Client: The target is acyl carrier protein from Bacillota, with this sequence: MMHFNDRQLDFLKAEFGKTREDVDAMSEDELLELSDACFDIELEGDIGEGSKMPDRCGIAASIVDLISTAGNEDL

The starting binder is: MDKEAFLKVLQAVLRHLERFAEENPPLSREAARIKAEFRKGSFSEEELRELARRVLSLTESLIEVAGEKDRKGLIALRRRFIKKVRKAA

In silico complex, binder last:
């Protein structure tokens, strides 16, 4: 089971229409696809320097990290 | 090659790799050396391909030393890295 915080869950609902129940039901492959989609959002921000980076891009990056590490622990 | 997109992929992947490299000083140092290269600001296609080879090599070194917990995440990151750099190339 993934341990998403409230900001991450709000993001998943807003960007993908996914609830905690939806994410809890996802297969490993579906979680990897979700992570890929979040990575694309992370890339929308300026990573080195530049224009103001939206909070959504940082939240997306945190979800990529969470899926990368927690998936091994919870599965 | 879309150099801007290519560089963004390298930077994002390296950011995630730094978390995995935190407890391995040689690999953490290589991550820092690659990160320092990104400050250059302008790159040829060959330079970007060389940086990509270094990021890939770092990823594979981390997979080799990873515990079971981290290995699956690193393999997924490697797949994503290869996919995205091919798309930007």
């Amino acid at each position: 089971m993934m341990h998403f915080n409230d900001r991450q869950l709000d993001f998943l609902k807003a960007e993908f229409g996914k609830t905690r129940e939806d994410v809890d039901a996802m297969s490993e492959d579906e979680l990897l696809e979700l992570s890929d989609a979040c990575f694309d959002i992370e890339l929308e921000g300026d990573i080195g320097e530049g224009s103001k980076m939206p909070d959504r891009c940082g939240i997306a990056a945190s979800i990529v990290d969470l899926i990368s590490t927690a998936g091994n622990e919870d599965l | 090659m879309d150099k801007e997109a290519f560089l963004k992929v390298l930077q994002a992947v390296l950011r995630h790799l730094e978390r995995f490299a935190e407890e391995n000083p040689p690999l953490s140092r290589e991550a820092a050396r690659i990160k320092a290269e990104f400050r250059k600001g302008s790159f040829s296609e060959e330079e970007l391909r060389e940086l990509a080879r270094r990021v890939l090599s770092l990823t594979e070194s981390l997979i080799e030393v990873a515990g079971e917990k981290d290995r699956k995440g690193l393999i997924a990151l490697r797949r994503r890295f290869i996919k995205k750099v091919r798309k930007a190339a």

Consultant: All structures and effects on binding here are computed, not measured.

Client: What does R80M do in the binder's helix 4?

Consultant: It is predicted to boost binding. R80 hydrogen-bonds to target S35, forms a salt bridge with D36 and lies against F39. Methionine keeps only the F39 contact, while binder V13, R19 and L77 gain contacts with target F39, T69 and S68, respectively. A flexible nonpolar chain may suit the aromatic ring and let the helices settle. This design becomes the current lead.

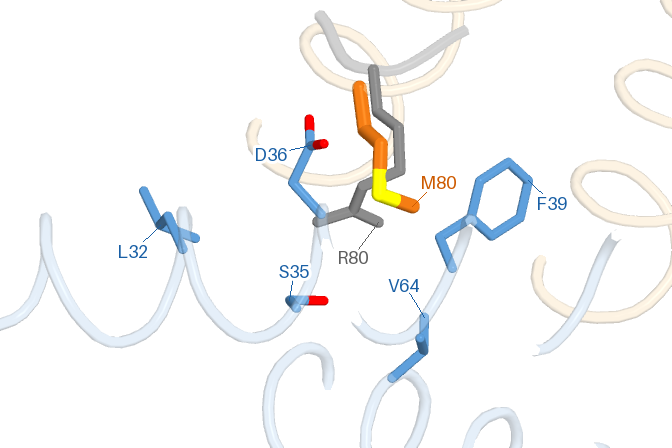
R80M near target S35, D36 and F39, with the old side chain gray, the new one orange and target residues blue. Throughout, dashed lines are the polar contacts of just the one model drawn; a bond that most other predictions lack is treated as absent in the text.

Client: What about K8D/D70E, in helices 1 and 4?

Consultant: That pair is predicted to diminish binding, so it is dropped. K8 hydrogen-bonds to the target backbone at L43 and G45, whereas the short aspartate only rests against I47. E70 grazes target N72, where D70 has no lasting contact, and binder R19 loses target T69. Extra negative charge probably suits this acidic target poorly, though neither edit is isolated.

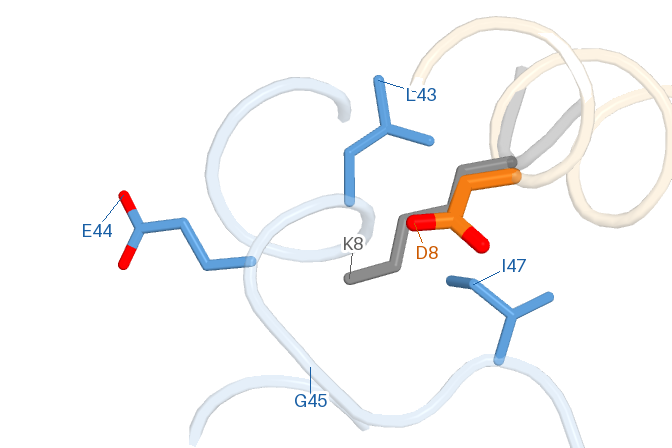
K8D beside target L43, G45 and I47.

Client: How does H16N/M80I fare?

Consultant: It is predicted to diminish binding sharply. In the current lead, H16 on helix 1 nestles among target F39, E42, A61 and V64 and hydrogen-bonds to E42 and D65, while M80 meets F39. The variant cannot be placed reliably, so its contacts are unknown. Asparagine may be too small to replace the ring, but the branched isoleucine could also contribute. Neither is kept.

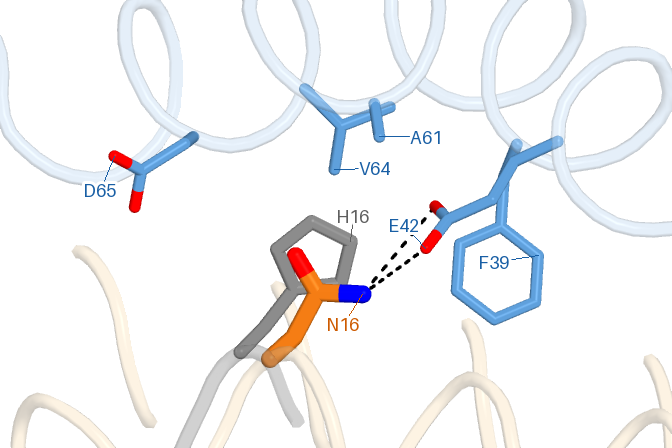
H16N among target F39, E42, A61, V64 and D65.

Client: And Q11M/R19I, both in helix 1?

Consultant: Together they are predicted to boost binding, and both join the current lead. M11 lies against target I47 as glutamine does, plausibly making a better nonpolar partner. R19 touches target D65 and T69, while isoleucine retains only D65. The pair doesn't reveal which edit matters.

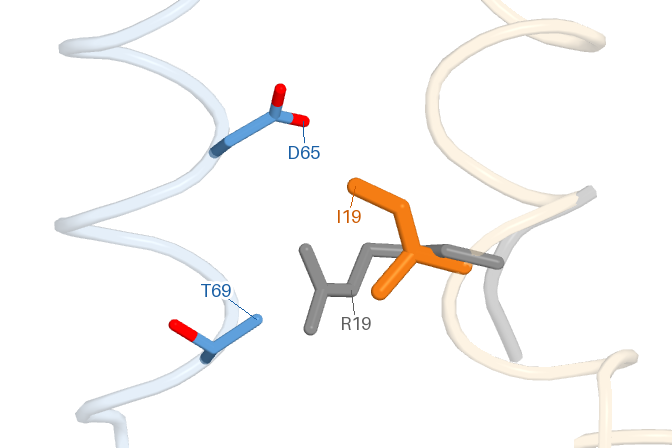
R19I next to target D65 and T69.

Client: What happens with R71Y in helix 4?

Consultant: Predicted binding diminishes, so R71 stays. Neither side chain makes a lasting contact with the target, and the contacts don't explain the result.

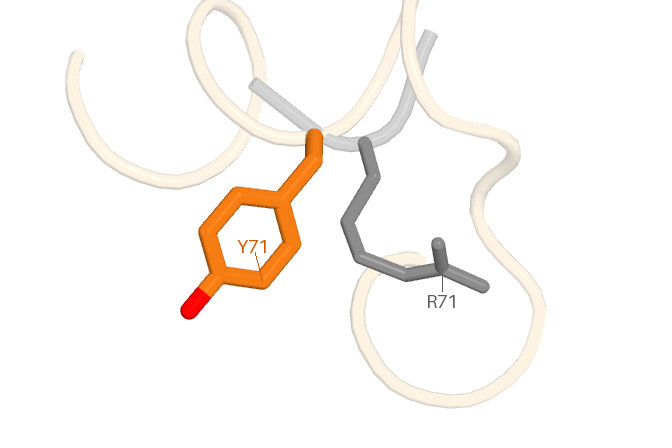
R71Y, with no target residue near enough to draw.

Client: Suppose the design has F20R/G67T?

Consultant: That is predicted to diminish binding greatly, and the current lead stands. F20 in helix 1 rests on target S68 and T69. Arginine keeps T69 and hydrogen-bonds to the S68 backbone, but binder K69 and L77 lose their packing against target N72 and S68. Binder loop position 67 has no steady target partner either way. The ring may seat better than a charged chain, or replacing glycine may strain the loop.

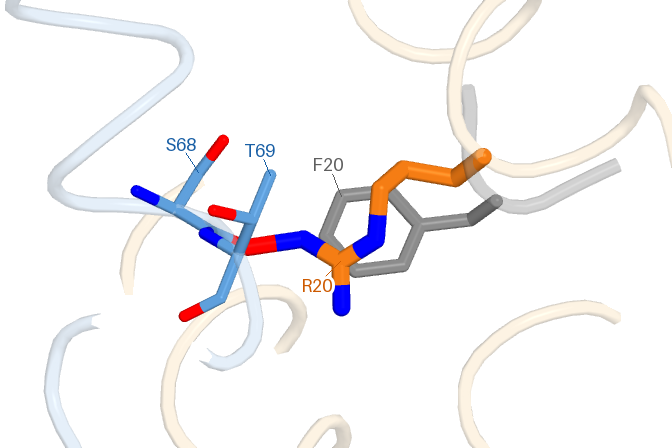
F20R beside target S68 and T69.

Client: What about K72L/K83Q in helix 4?

Consultant: These edits are predicted to diminish binding and are left out. K72 and K83 form salt bridges with target E28 and D36, respectively, and their neutral replacements only brush those residues. Binder K69 gains target G71, while binder L77 loses target S68. Giving up the charge pairs is the likely cost.

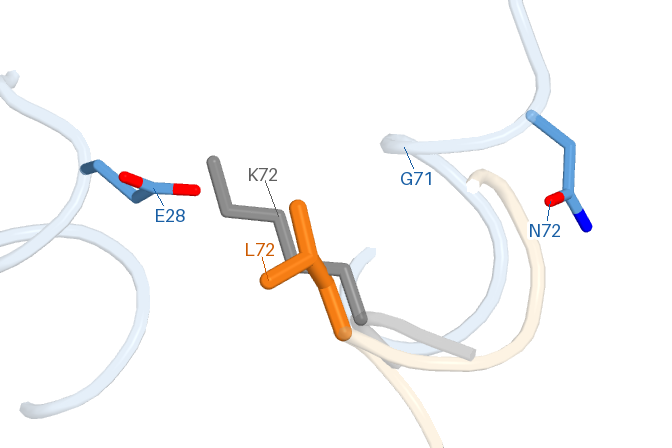
K72L near target E28, G71 and N72.

Client: And K69S/K84H, on the same helix?

Consultant: The prediction is diminished binding, so both lysines remain. K69 touches target N72 and hydrogen-bonds to it through its own backbone; serine also bonds to N72 and touches G71. K84 forms salt bridges with target D36 and D40 and leans on F39. Histidine keeps F39 and adds L43, but offers just a hydrogen bond to D40, perhaps a poor substitute for a full charge. Binder L77 also loses target S68.

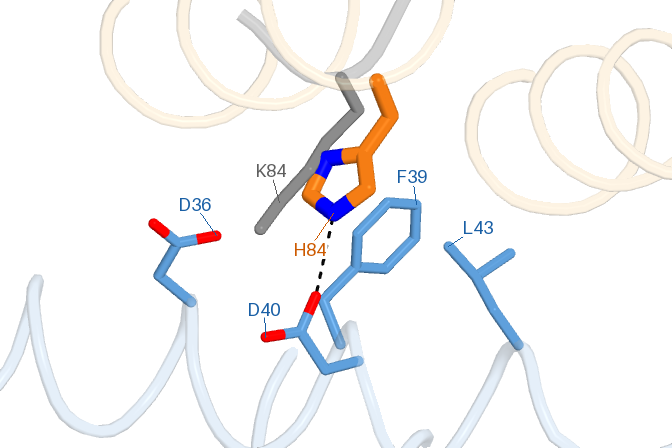
K84H among target D36, F39, D40 and L43.

Client: How does M80V/K84N compare with the current lead?

Consultant: It is predicted to diminish binding by a wide margin and is set aside. Both new residues still touch target F39, and N84 adds L43, but the salt bridges to D36 and D40 vanish, as does binder L77's contact with target S68. Lost charge and valine's shorter reach may both count.

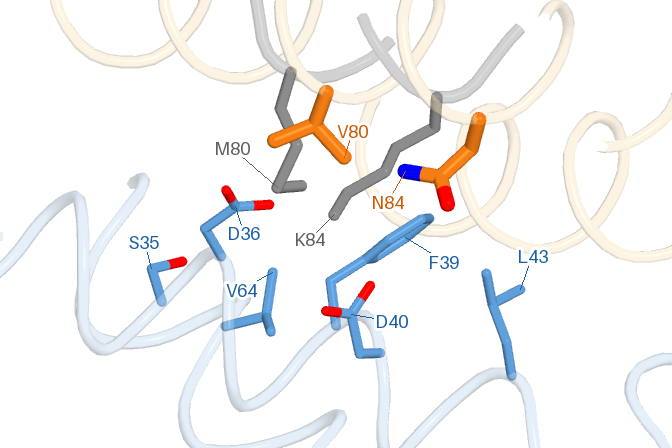
M80V/K84N near target D36, F39, D40 and L43.

Client: What comes of A12S/F20M in helix 1?

Consultant: Binding is predicted to diminish steeply, so neither carries forward. A12 fits against target F39 and I47, while serine keeps only F39. M20 retains the ring's partners, target S68 and T69. Elsewhere, binder H16 loses target F39, binder I19 loses target D65, and binder R39 loses its salt bridge to target E49. That spread suggests a shift in how helix 1 sits.

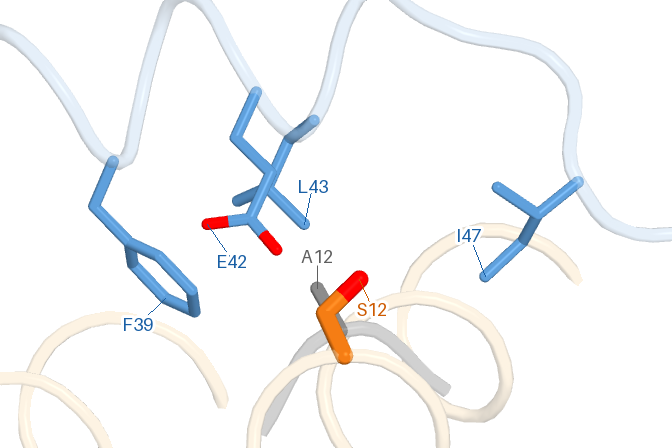
A12S beside target F39, E42, L43 and I47.

Client: And A12M/A76G?

Consultant: This design is predicted to diminish binding, and both alanines stay. M12 reaches target F39, E42 and L43 but gives up I47. In helix 4, A76 rests against target L32, which glycine hardly reaches. Binder K83 gains packing against target D36, while binder R39 loses its bridge to target E49. Methionine may crowd the site, or glycine may loosen its helix.

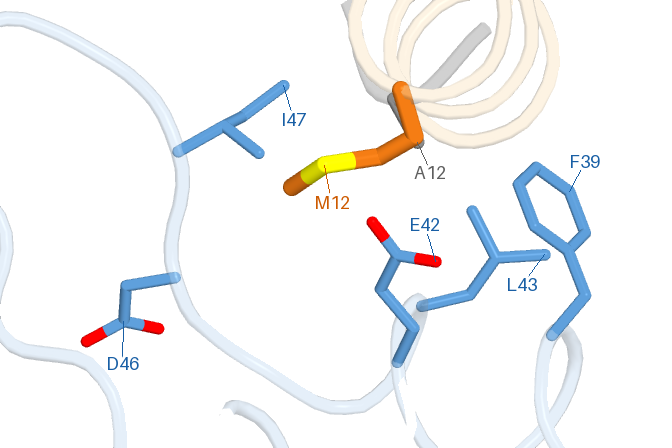
A12M near target F39, E42, L43 and I47.

Client: What does L77N/K84E do in helix 4?

Consultant: It is predicted to diminish binding severely and is discarded. No dependable arrangement of the complex emerges, so only the old contacts can guide us: L77 touches target S68, and K84 meets target F39 and pairs with D36 and D40. Glutamate would probably repel those aspartates, while asparagine removes a nonpolar side chain.

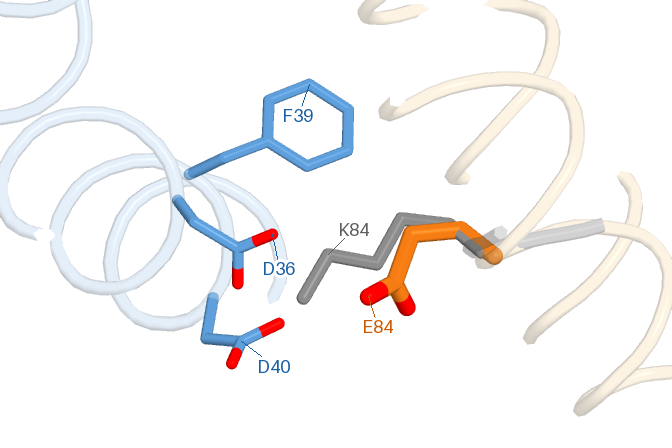
K84E laid onto the earlier design's pose, near target D36, F39 and D40.

Client: How about A5L/V13S in helix 1?

Consultant: The pair is predicted to boost binding, making this the current lead. A5 has no regular target partner, and leucine just skims target L43. V13 lies against target F39, which serine scarcely meets. Binder K69 gains a salt bridge with target E73, but the local contacts don't explain the improvement.

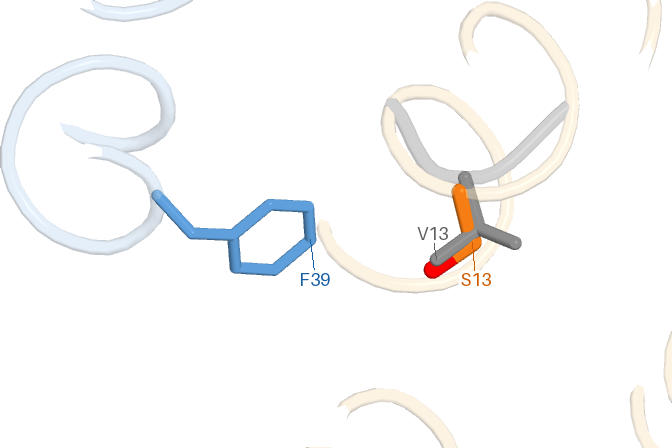
V13S beside target F39.

Client: What about R54Q in helix 3?

Consultant: Predicted binding is essentially unchanged. Neither residue engages the target steadily, which fits that result. The current lead keeps R54.

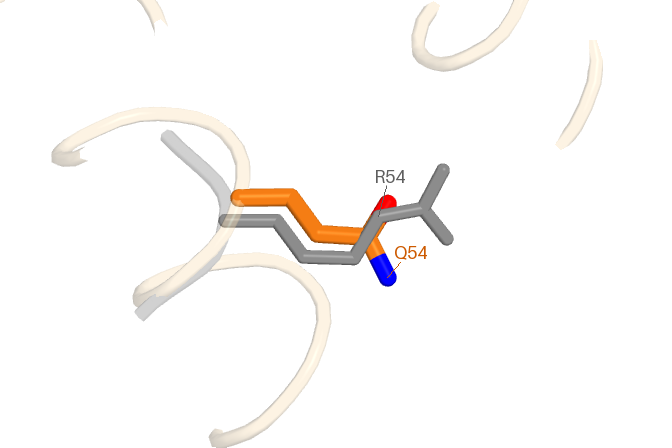
R54Q, with no target residue close enough to show.

Client: What if I19R restores the starting residue?

Consultant: That is predicted to leave binding about level, so I19 stays. Isoleucine touches target D65, whereas arginine touches T69, and binder K69 loses its bridge to target E73. This hints that Q11M drives the earlier paired gain, although the surrounding sequence now differs.

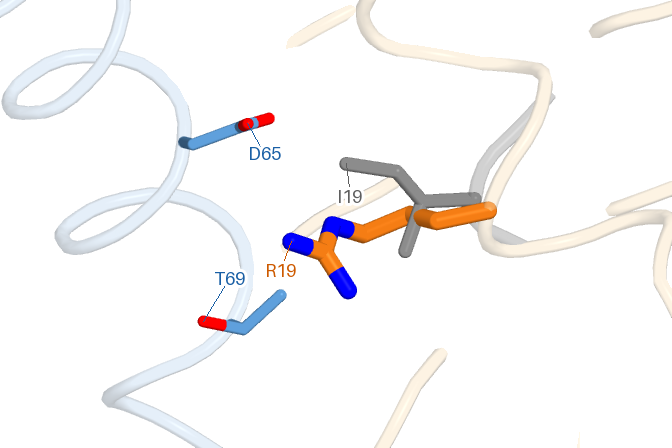
I19R near target D65 and T69.

Client: And V9I in helix 1?

Consultant: Binding is predicted to hold steady, and the edit isn't adopted. V9 contacts target L43, and the larger isoleucine also reaches F39, while binder K69's bridge to target E73 disappears. Either nonpolar side chain seems adequate.

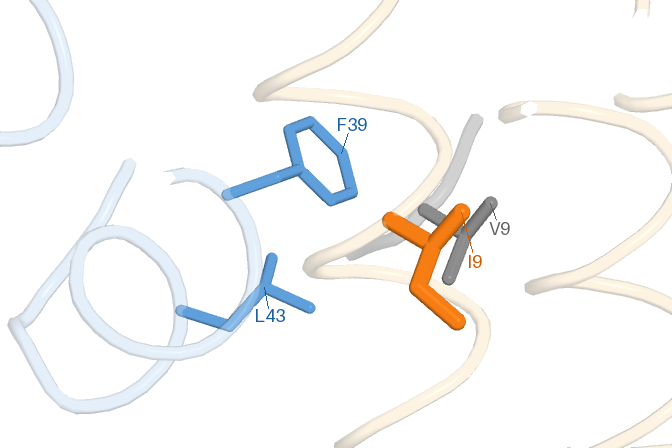
V9I beside target F39 and L43.

Client: How does V9I/K35R do?

Consultant: No appreciable change in binding is predicted. I9 again adds target F39 to L43, and the bridge to target E73 is again absent. Binder position 35, in helix 2, makes no sustained target contact with either basic residue. The current lead stands.

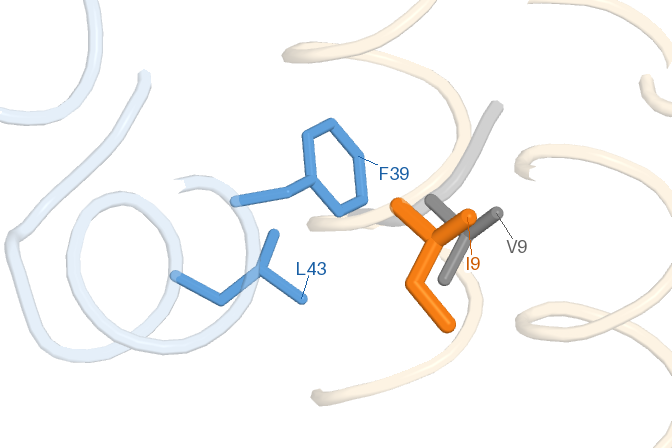
V9I with target F39 and L43.

Client: What does S61N do in helix 3?

Consultant: It is predicted to leave binding much the same, so S61 remains. Neither side chain holds a contact with the target. Binder K69 loses its bridge to target E73 here too, suggesting that this pairing contributes little.

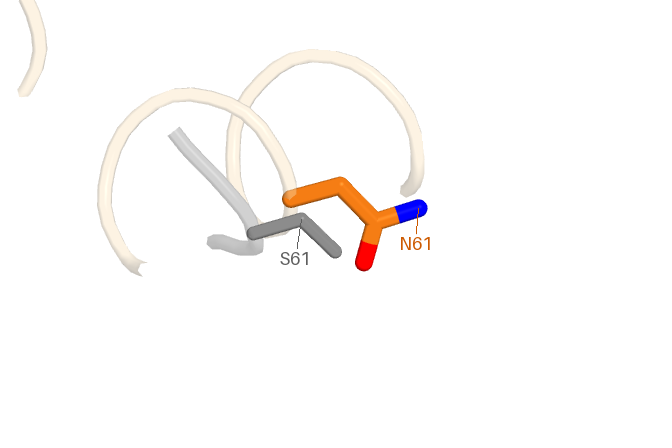
S61N, with no target residue within drawing range.

Client: And I19R/E30Q?

Consultant: Predicted binding stays about even, and neither edit is kept. R19 touches target D65 and T69 and forms a salt bridge with D65, where isoleucine only rests against D65. Binder position 30 in helix 2 has no steady target contact either way. An added salt bridge evidently needn't bring a gain, perhaps because water competes for the charges.

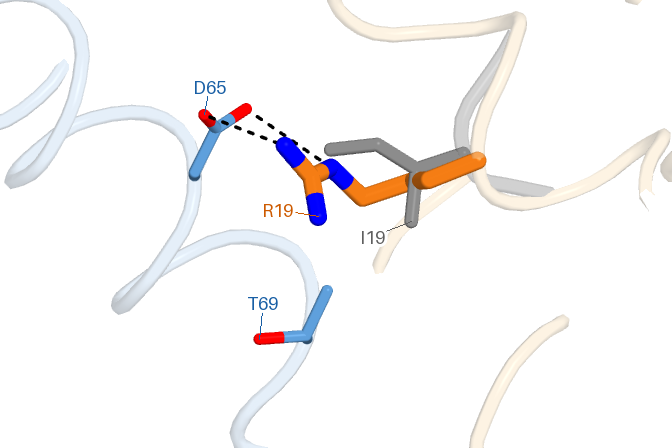
I19R alongside target D65 and T69.

Client: Which design comes out best overall?

Consultant: The one carrying A5L/Q11M/V13S/R19I/R80M, a combination predicted to boost binding greatly over the start, with a confidently modelled interface. Its sequence is: MDKELFLKVLMASLRHLEIFAEENPPLSREAARIKAEFRKGSFSEEELRELARRVLSLTESLIEVAGEKDRKGLIALRRMFIKKVRKAA

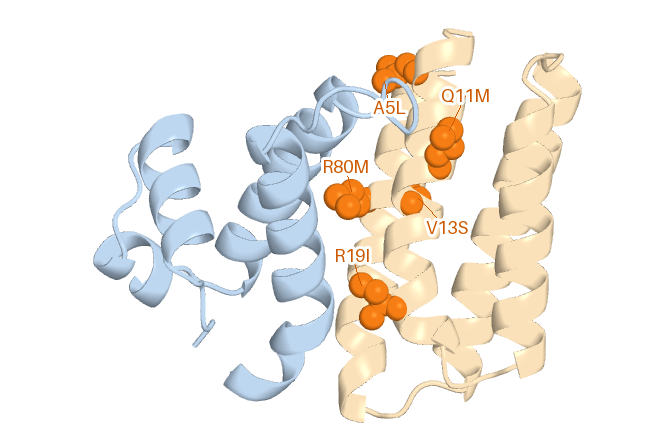
The whole final complex, with the target pale blue, the binder pale orange and side chains that differ from the start as orange spheres.

Client: So what does this target want from a binder?

Consultant: The predictions favor two helices that cover the target's nonpolar patch around F39 and L43 and meet the surrounding acids with positive charge.

On binder helix 1, they favor K8 reaching the backbone of target L43, valine or isoleucine at 9 against that same residue, and a small alanine at 12 against target F39. Binder R15 pairs with target E42 and D65, while binder H16 hydrogen-bonds to both and fits against target F39, A61 and V64. An aromatic ring at binder position 20 covers target S68 and T69. Position 19 accepts isoleucine or arginine.

On binder helix 4, methionine at 80 against target F39 is the only gain traced to a single edit. Binder L77 supplies nonpolar contact with target S68, and lysines at 72, 83 and 84 pair with target E28, D36 and D40.

The predictions argue against acidic residues at binder positions 8 and 84, neutralizing those helix 4 lysines, or replacing A12, H16 or F20, though all of that rests on paired edits. R71Y is also disfavored, despite lacking a steady target contact. Extra contacts alone don't assure better predicted binding; the favored side chains match the target's local shape and charge.